Client: The target is an ArsR family transcriptional regulator from Lactobacillaceae.

Target sequence: MTEDLNPRFFQLTRALNHPIRIQILNYLMNHGESNVTTLVQQVNVTQPAVSRHLRLLLDANLVSDRQAGKEKLYQLADTHVIEILALMNQHITEL

Starting binder: MEEMLSGERRRRFVELFLRIAEFLASLLSRIISKILAAALQSTSSEKRRRLIKKVRQIARGFIEIQIDGAEEMLEDMEEEEQ

Consultant: All structures and all shifts in binding here are computed, and none has been checked by measurement.

Client: What do L28→Y and E75→Q do to the binder?

Consultant: L28, in the first helix, rests against target F9, while E75, in the second, has no lasting contact. Predicted binding is stronger, and this design becomes the incumbent. Y28 spans target F9, F10 and T13 and hydrogen-bonds to T13, whereas Q75 only grazes target R52. A ring with a polar tip probably suits that mixed patch, though neither edit is tested alone.

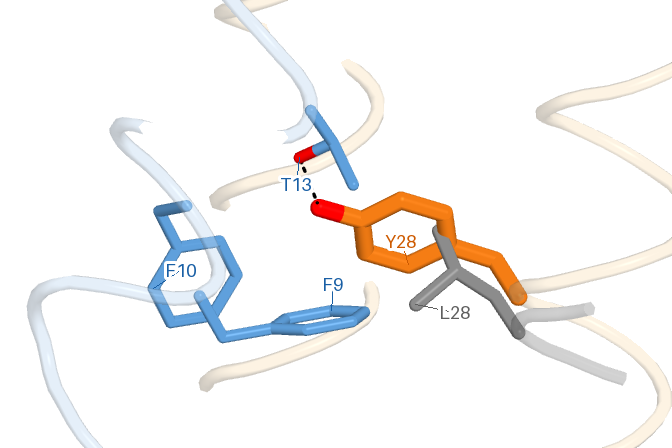
L28→Y beside target F9, F10 and T13, with the old side chain gray, the new one orange and target residues blue. These views use one predicted model apiece and draw its polar contacts as dashes; a bond that most other predictions lack is treated as absent in the text.

Client: What about R50→K, in the second helix?

Consultant: R50 forms a salt bridge with target E3. Predicted binding is about the same, so the incumbent stays. The lysine finds no stable partner, and binder K54 loses its hydrogen bond to the backbone of E3. These links to a target loop seem to contribute little.

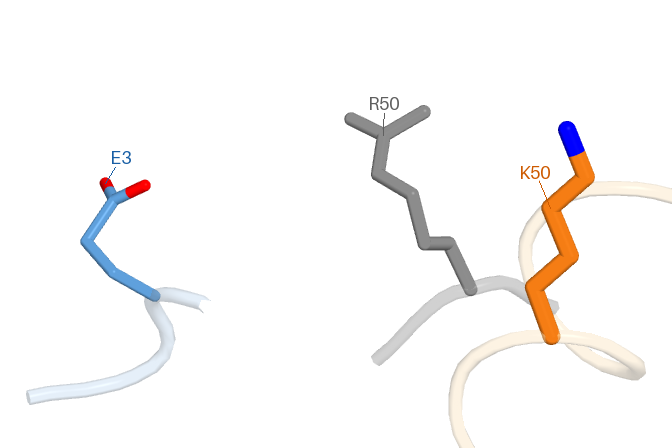
R50→K with target E3.

Client: And E22→K with F23→M?

Consultant: In the first helix, E22 touches target L95, and F23 lies against target L87, M88 and H91. The pair makes no real difference to predicted binding and is dropped. K22 leaves the interface, while M23 keeps M88 and H91 but not L87. Methionine may be hydrophobic enough to stand in for the ring.

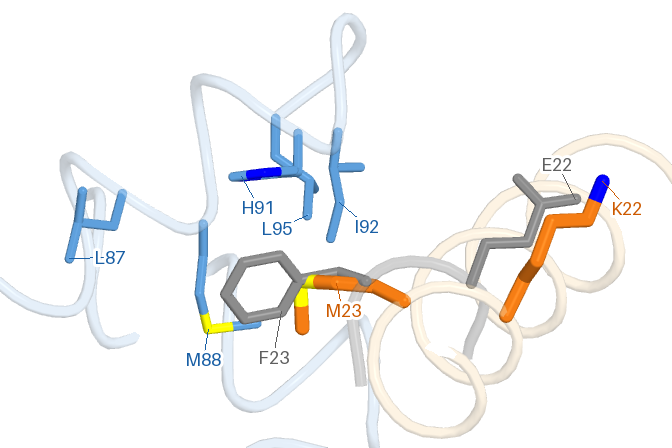
E22→K and F23→M near target L87, M88, H91, I92 and L95.

Client: Suppose R9→K, R19→Y and F23→N go in together.

Consultant: R9 touches target N44, R19 leans on target I92 and hydrogen-bonds to its backbone, and F23 covers target L87, M88 and H91. Predicted binding is weaker, so none is kept. Y19 preserves the I92 contacts and adds target L95, but K9 hardly reaches N44 and N23 only brushes H91. I suspect the small, polar asparagine leaves a hydrophobic patch uncovered, although the other edits could share the cost.

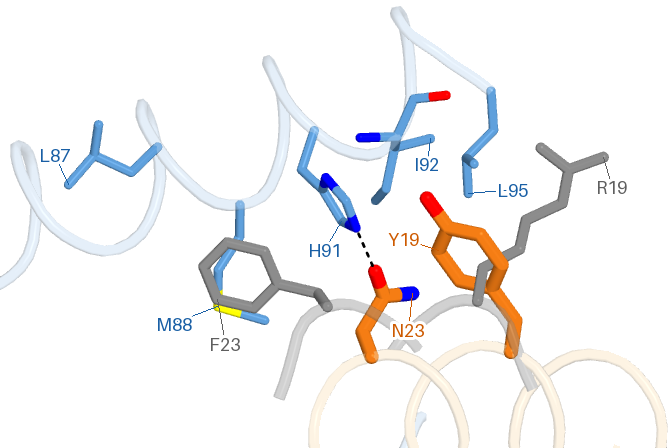
R19→Y and F23→N near target L87, M88, H91, I92 and L95.

Client: How does R19→K fare alone?

Consultant: The arginine offers target I92 both packing and a hydrogen bond to its backbone. With lysine, predicted binding holds level, and the incumbent stands. K19 still lies against I92 without the hydrogen bond, which suggests that bond is dispensable.

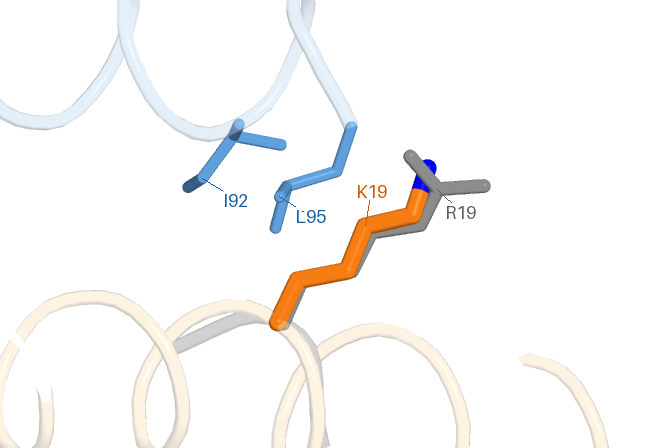
R19→K with target I92 and L95.

Client: What happens with I65→L?

Consultant: From the second helix, I65 meets target F10, R14 and N17, and its backbone hydrogen-bonds to N17. Predicted binding is essentially unchanged, and isoleucine stays. L65 trades F10 for target T13 and keeps the rest, so the site appears to accept either hydrophobic shape.

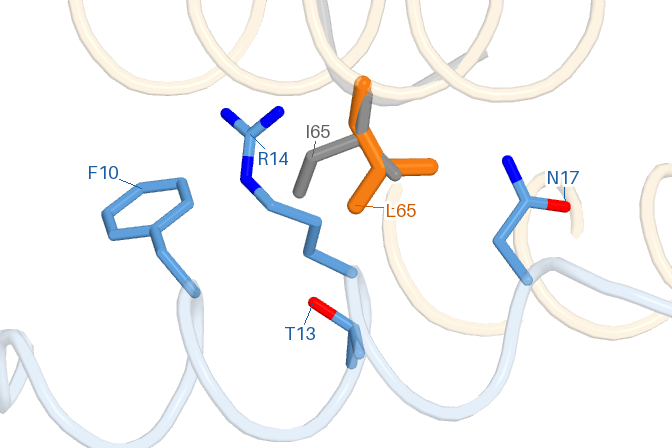
I65→L among target F10, T13, R14 and N17.

Client: How about L24→N with I58→T?

Consultant: L24, in the first helix, sits against target T13 and N17, and I58, in the second, against target L5 and F10. This design has weaker predicted binding and is set aside. N24 hydrogen-bonds to N17 but gives up the leucine's packing, and T58 retains only L5. The new bond probably cannot repay the lost hydrophobic contact, though the two edits' shares are unknown.

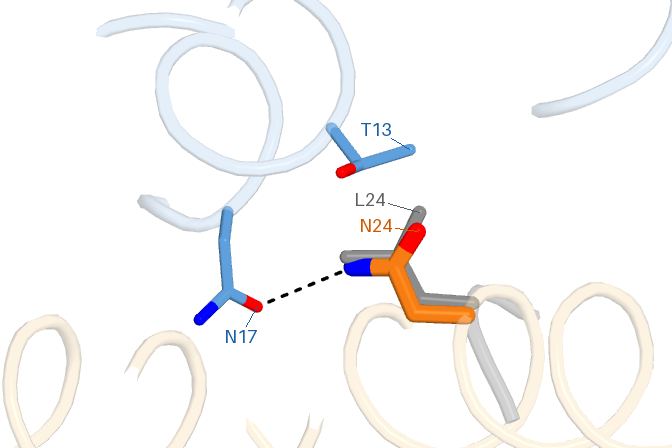
L24→N with target T13 and N17.

Client: And L24→I?

Consultant: This starts from the same leucine against target T13 and N17. Predicted binding comes out stronger, giving a new incumbent. I24 touches the same residues, and binder K54 actually loses links to target E3 and D4, so the contacts do not explain the gain. Branching closer to the backbone may simply fit this spot more snugly.

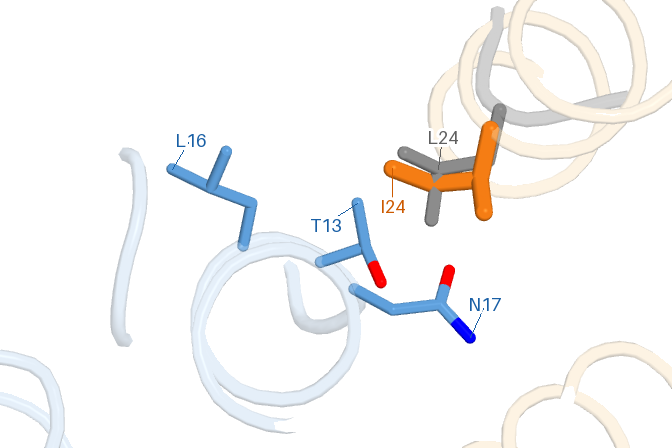
L24→I beside target T13, L16 and N17.

Client: What comes of the aromatic edits R9→F, K54→F and Q57→W?

Consultant: R9 touches target N44, K54 skims target E3, and Q57 has no regular partner. Predicted binding hardly moves, so the incumbent remains. Binder F9 keeps N44, F54 settles against E3, and W57 reaches target F10. These rings may lie too near the rim of the interface for added contact to pay.

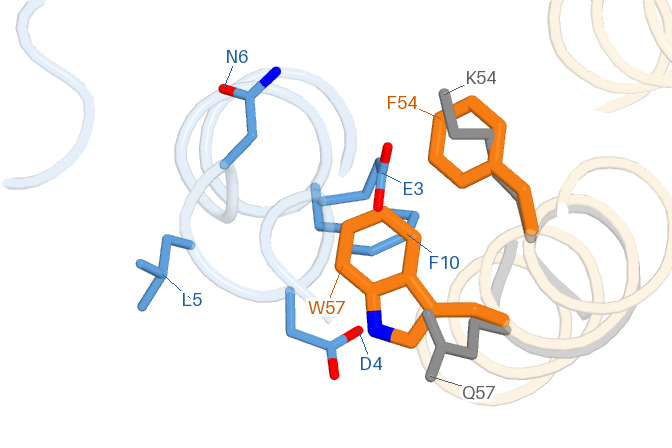
K54→F and Q57→W near target E3, D4, L5, N6 and F10.

Client: What if F23→M is combined with K53→R and Q57→N?

Consultant: F23 contacts target L87, M88 and H91, while K53 and Q57 have no consistent hold on the target. The result is similar predicted binding, and nothing is carried forward. M23 again keeps only M88 and H91, R53 stays unengaged, and N57 just brushes target F10. That fits a tolerance for methionine at position 23.

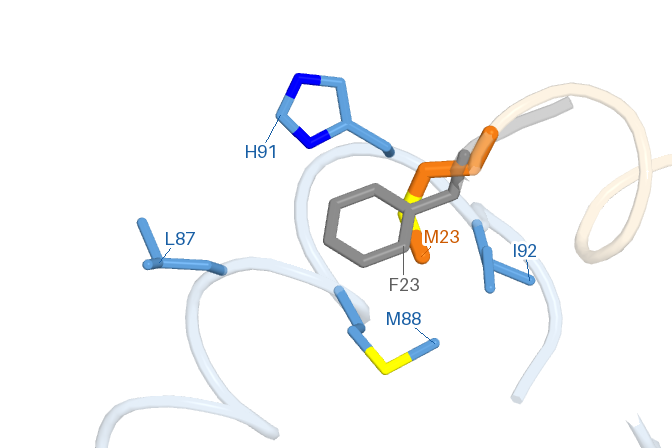
F23→M with target L87, M88, H91 and I92.

Client: What does M73→L do?

Consultant: M73, in the second helix, lies against target H18 and P19. The edit is neutral for predicted binding and is not adopted. L73 retains P19 and loses H18, while binder E80 picks up target V45 and T46. The small shifts may offset each other.

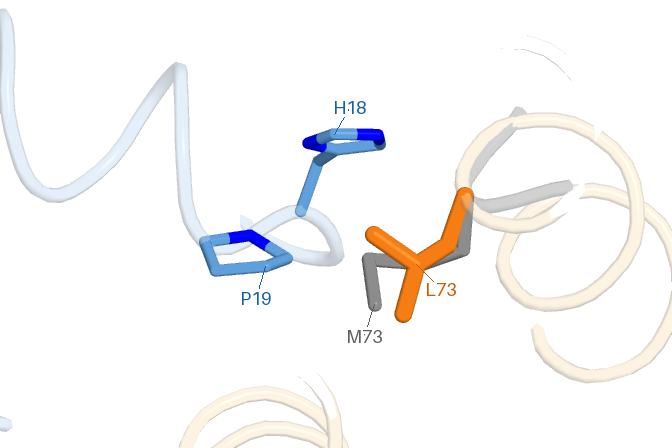
M73→L beside target H18 and P19.

Client: And F23→Y together with S26→Q?

Consultant: F23 occupies the patch of target L87, M88 and H91, and S26 is at the fringe of H91. Predicted binding stays about where it is, as does the incumbent. Y23 holds M88 and H91 without L87, and Q26 remains marginal. The hydroxyl finds no hydrogen bond on the target, so it seems to add nothing useful.

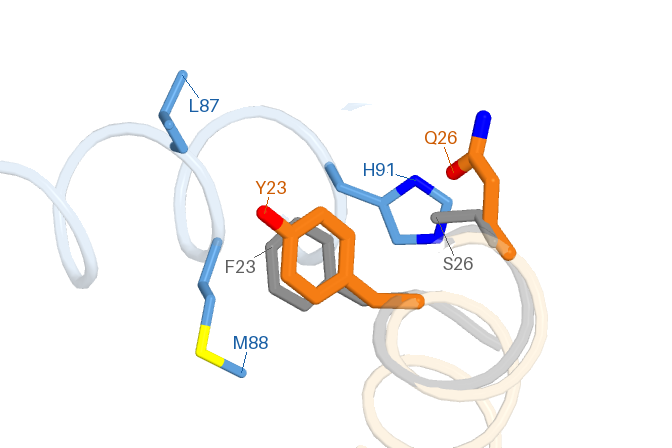
F23→Y and S26→Q near target L87, M88 and H91.

Client: What about trimming side chains with F13→L and E80→A?

Consultant: F13, in the first helix, rests on target P19 and I20, and E80, near the binder's end, hydrogen-bonds to target N44. Stronger predicted binding makes this design the incumbent. L13 keeps only P19, and A80 lightly touches target T46. Fewer contacts do not account for the gain. Leucine might fit more easily, or alanine might steady the helix, but the effects cannot be separated.

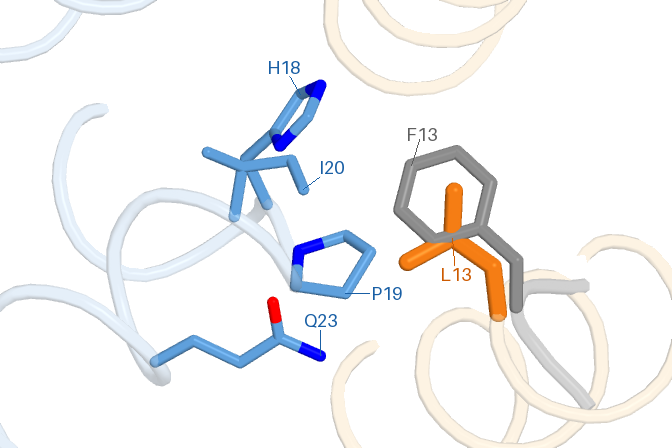
F13→L near target H18, P19, I20 and Q23.

Client: How do Y28→F and R50→Y turn out?

Consultant: Y28 covers target F9, F10 and T13 and hydrogen-bonds to T13, while R50 by now has no persistent contact. Predicted binding is weaker, and both are discarded. F28 keeps the packing but cannot make the hydrogen bond, binder I58 loses target F10, and Y50 only skims target T2 and E3. The missing hydroxyl is a plausible cause, though R50→Y could contribute.

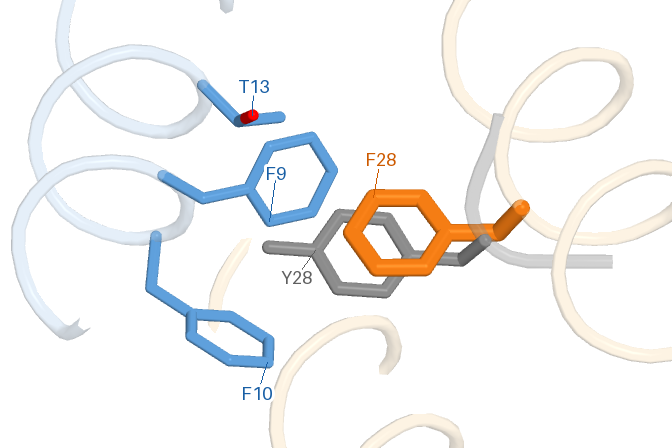
Y28→F with target F9, F10 and T13.

Client: What follows from L16→M, Q66→R and D68→E?

Consultant: Binder L16 touches target P19, Q66 hydrogen-bonds to target N17, and D68 forms a salt bridge with target R14. There is no clear change in predicted binding, so the incumbent holds. M16 moves to target I22 and N26, and binder L13 and I20 also leave P19. R66 scarcely meets N17, while E68 keeps the salt bridge. The first helix seems to exchange one set of contacts for a comparable one.

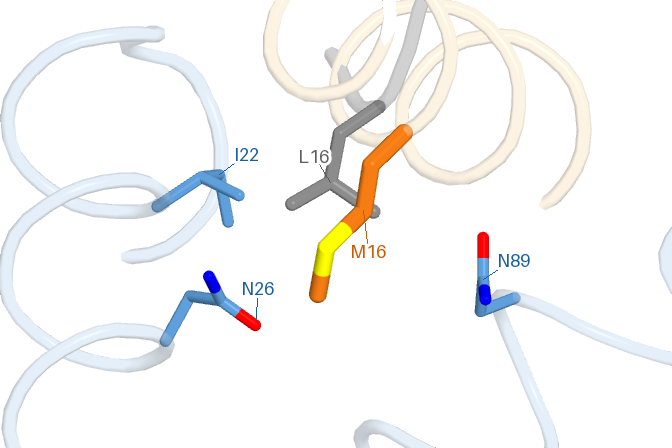
L16→M near target I22, N26 and N89, with the old binder laid onto the new pose.

Client: And K54→S, G69→S and M73→L, all in the second helix?

Consultant: K54 grazes target E3 and L5, G69 lies loosely by target N17 and H18, and M73 contacts target H18 and P19. Predicted binding is stronger, and all three join the incumbent. S54 touches E3 and hydrogen-bonds to its backbone. S69 nestles against N17 and hydrogen-bonds to both its side chain and backbone, while binder I65 loses its own bond to N17. L73 contacts H18 and P19 and adds a backbone hydrogen bond to H18. Since M73→L alone is neutral in an earlier design, the serines are the likelier source, perhaps because short polar groups can bond at close range.

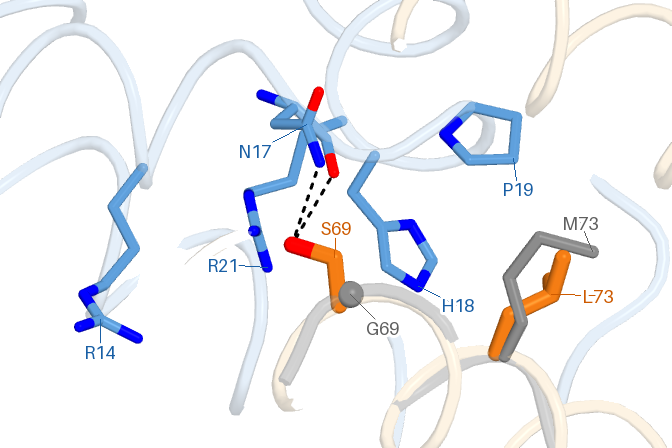
G69→S and M73→L near target R14, N17, H18, P19 and R21.

Client: Which design is best overall?

Consultant: This last one, with far stronger predicted binding than the start and a confidently modelled interface. It carries F13→L, L24→I, L28→Y, K54→S, G69→S, M73→L, E75→Q and E80→A.

Final binder: MEEMLSGERRRRLVELFLRIAEFIASLYSRIISKILAAALQSTSSEKRRRLIKSVRQIARGFIEIQIDSAEELLQDMEEAEQ

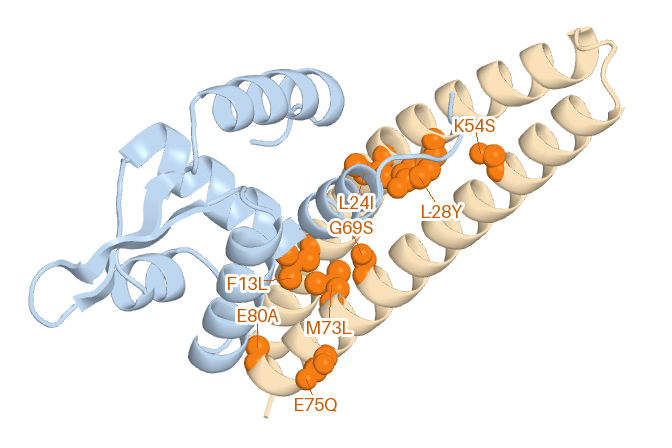
The whole final complex, with the target pale blue, the binder pale orange and side chains that differ from the start as orange spheres.

Client: So what does this target want from a binder?

Consultant: The predictions favor hydrophobic cover along the target's L5 to N17 stretch, supplied by binder I24, Y28, I31, I58 and I65. Isoleucine beats leucine at 24, either serves at 65, and tyrosine at 28 offers both a ring and a hydrogen bond to target T13. Binder L13, L16, F17, I20 and L73 surround target P19. Position 23 appears to need a large, mostly nonpolar side chain against target M88 and H91, with phenylalanine, methionine and tyrosine all tolerated.

Among polar contacts, the predictions favor serines at binder 54 and 69, bonding to target E3 and N17, though they are only tested together. Acidic binder residues at 68, 72, 76 and 79 pair with target R14, R21 and R52, but no design tests removing those charges.

The edits to avoid, each judged in combination, are small polar residues at binder 23, 24 or 58 and loss of the hydroxyl at 28. Aromatic bulk at 9, 54 and 57 brings no predicted gain.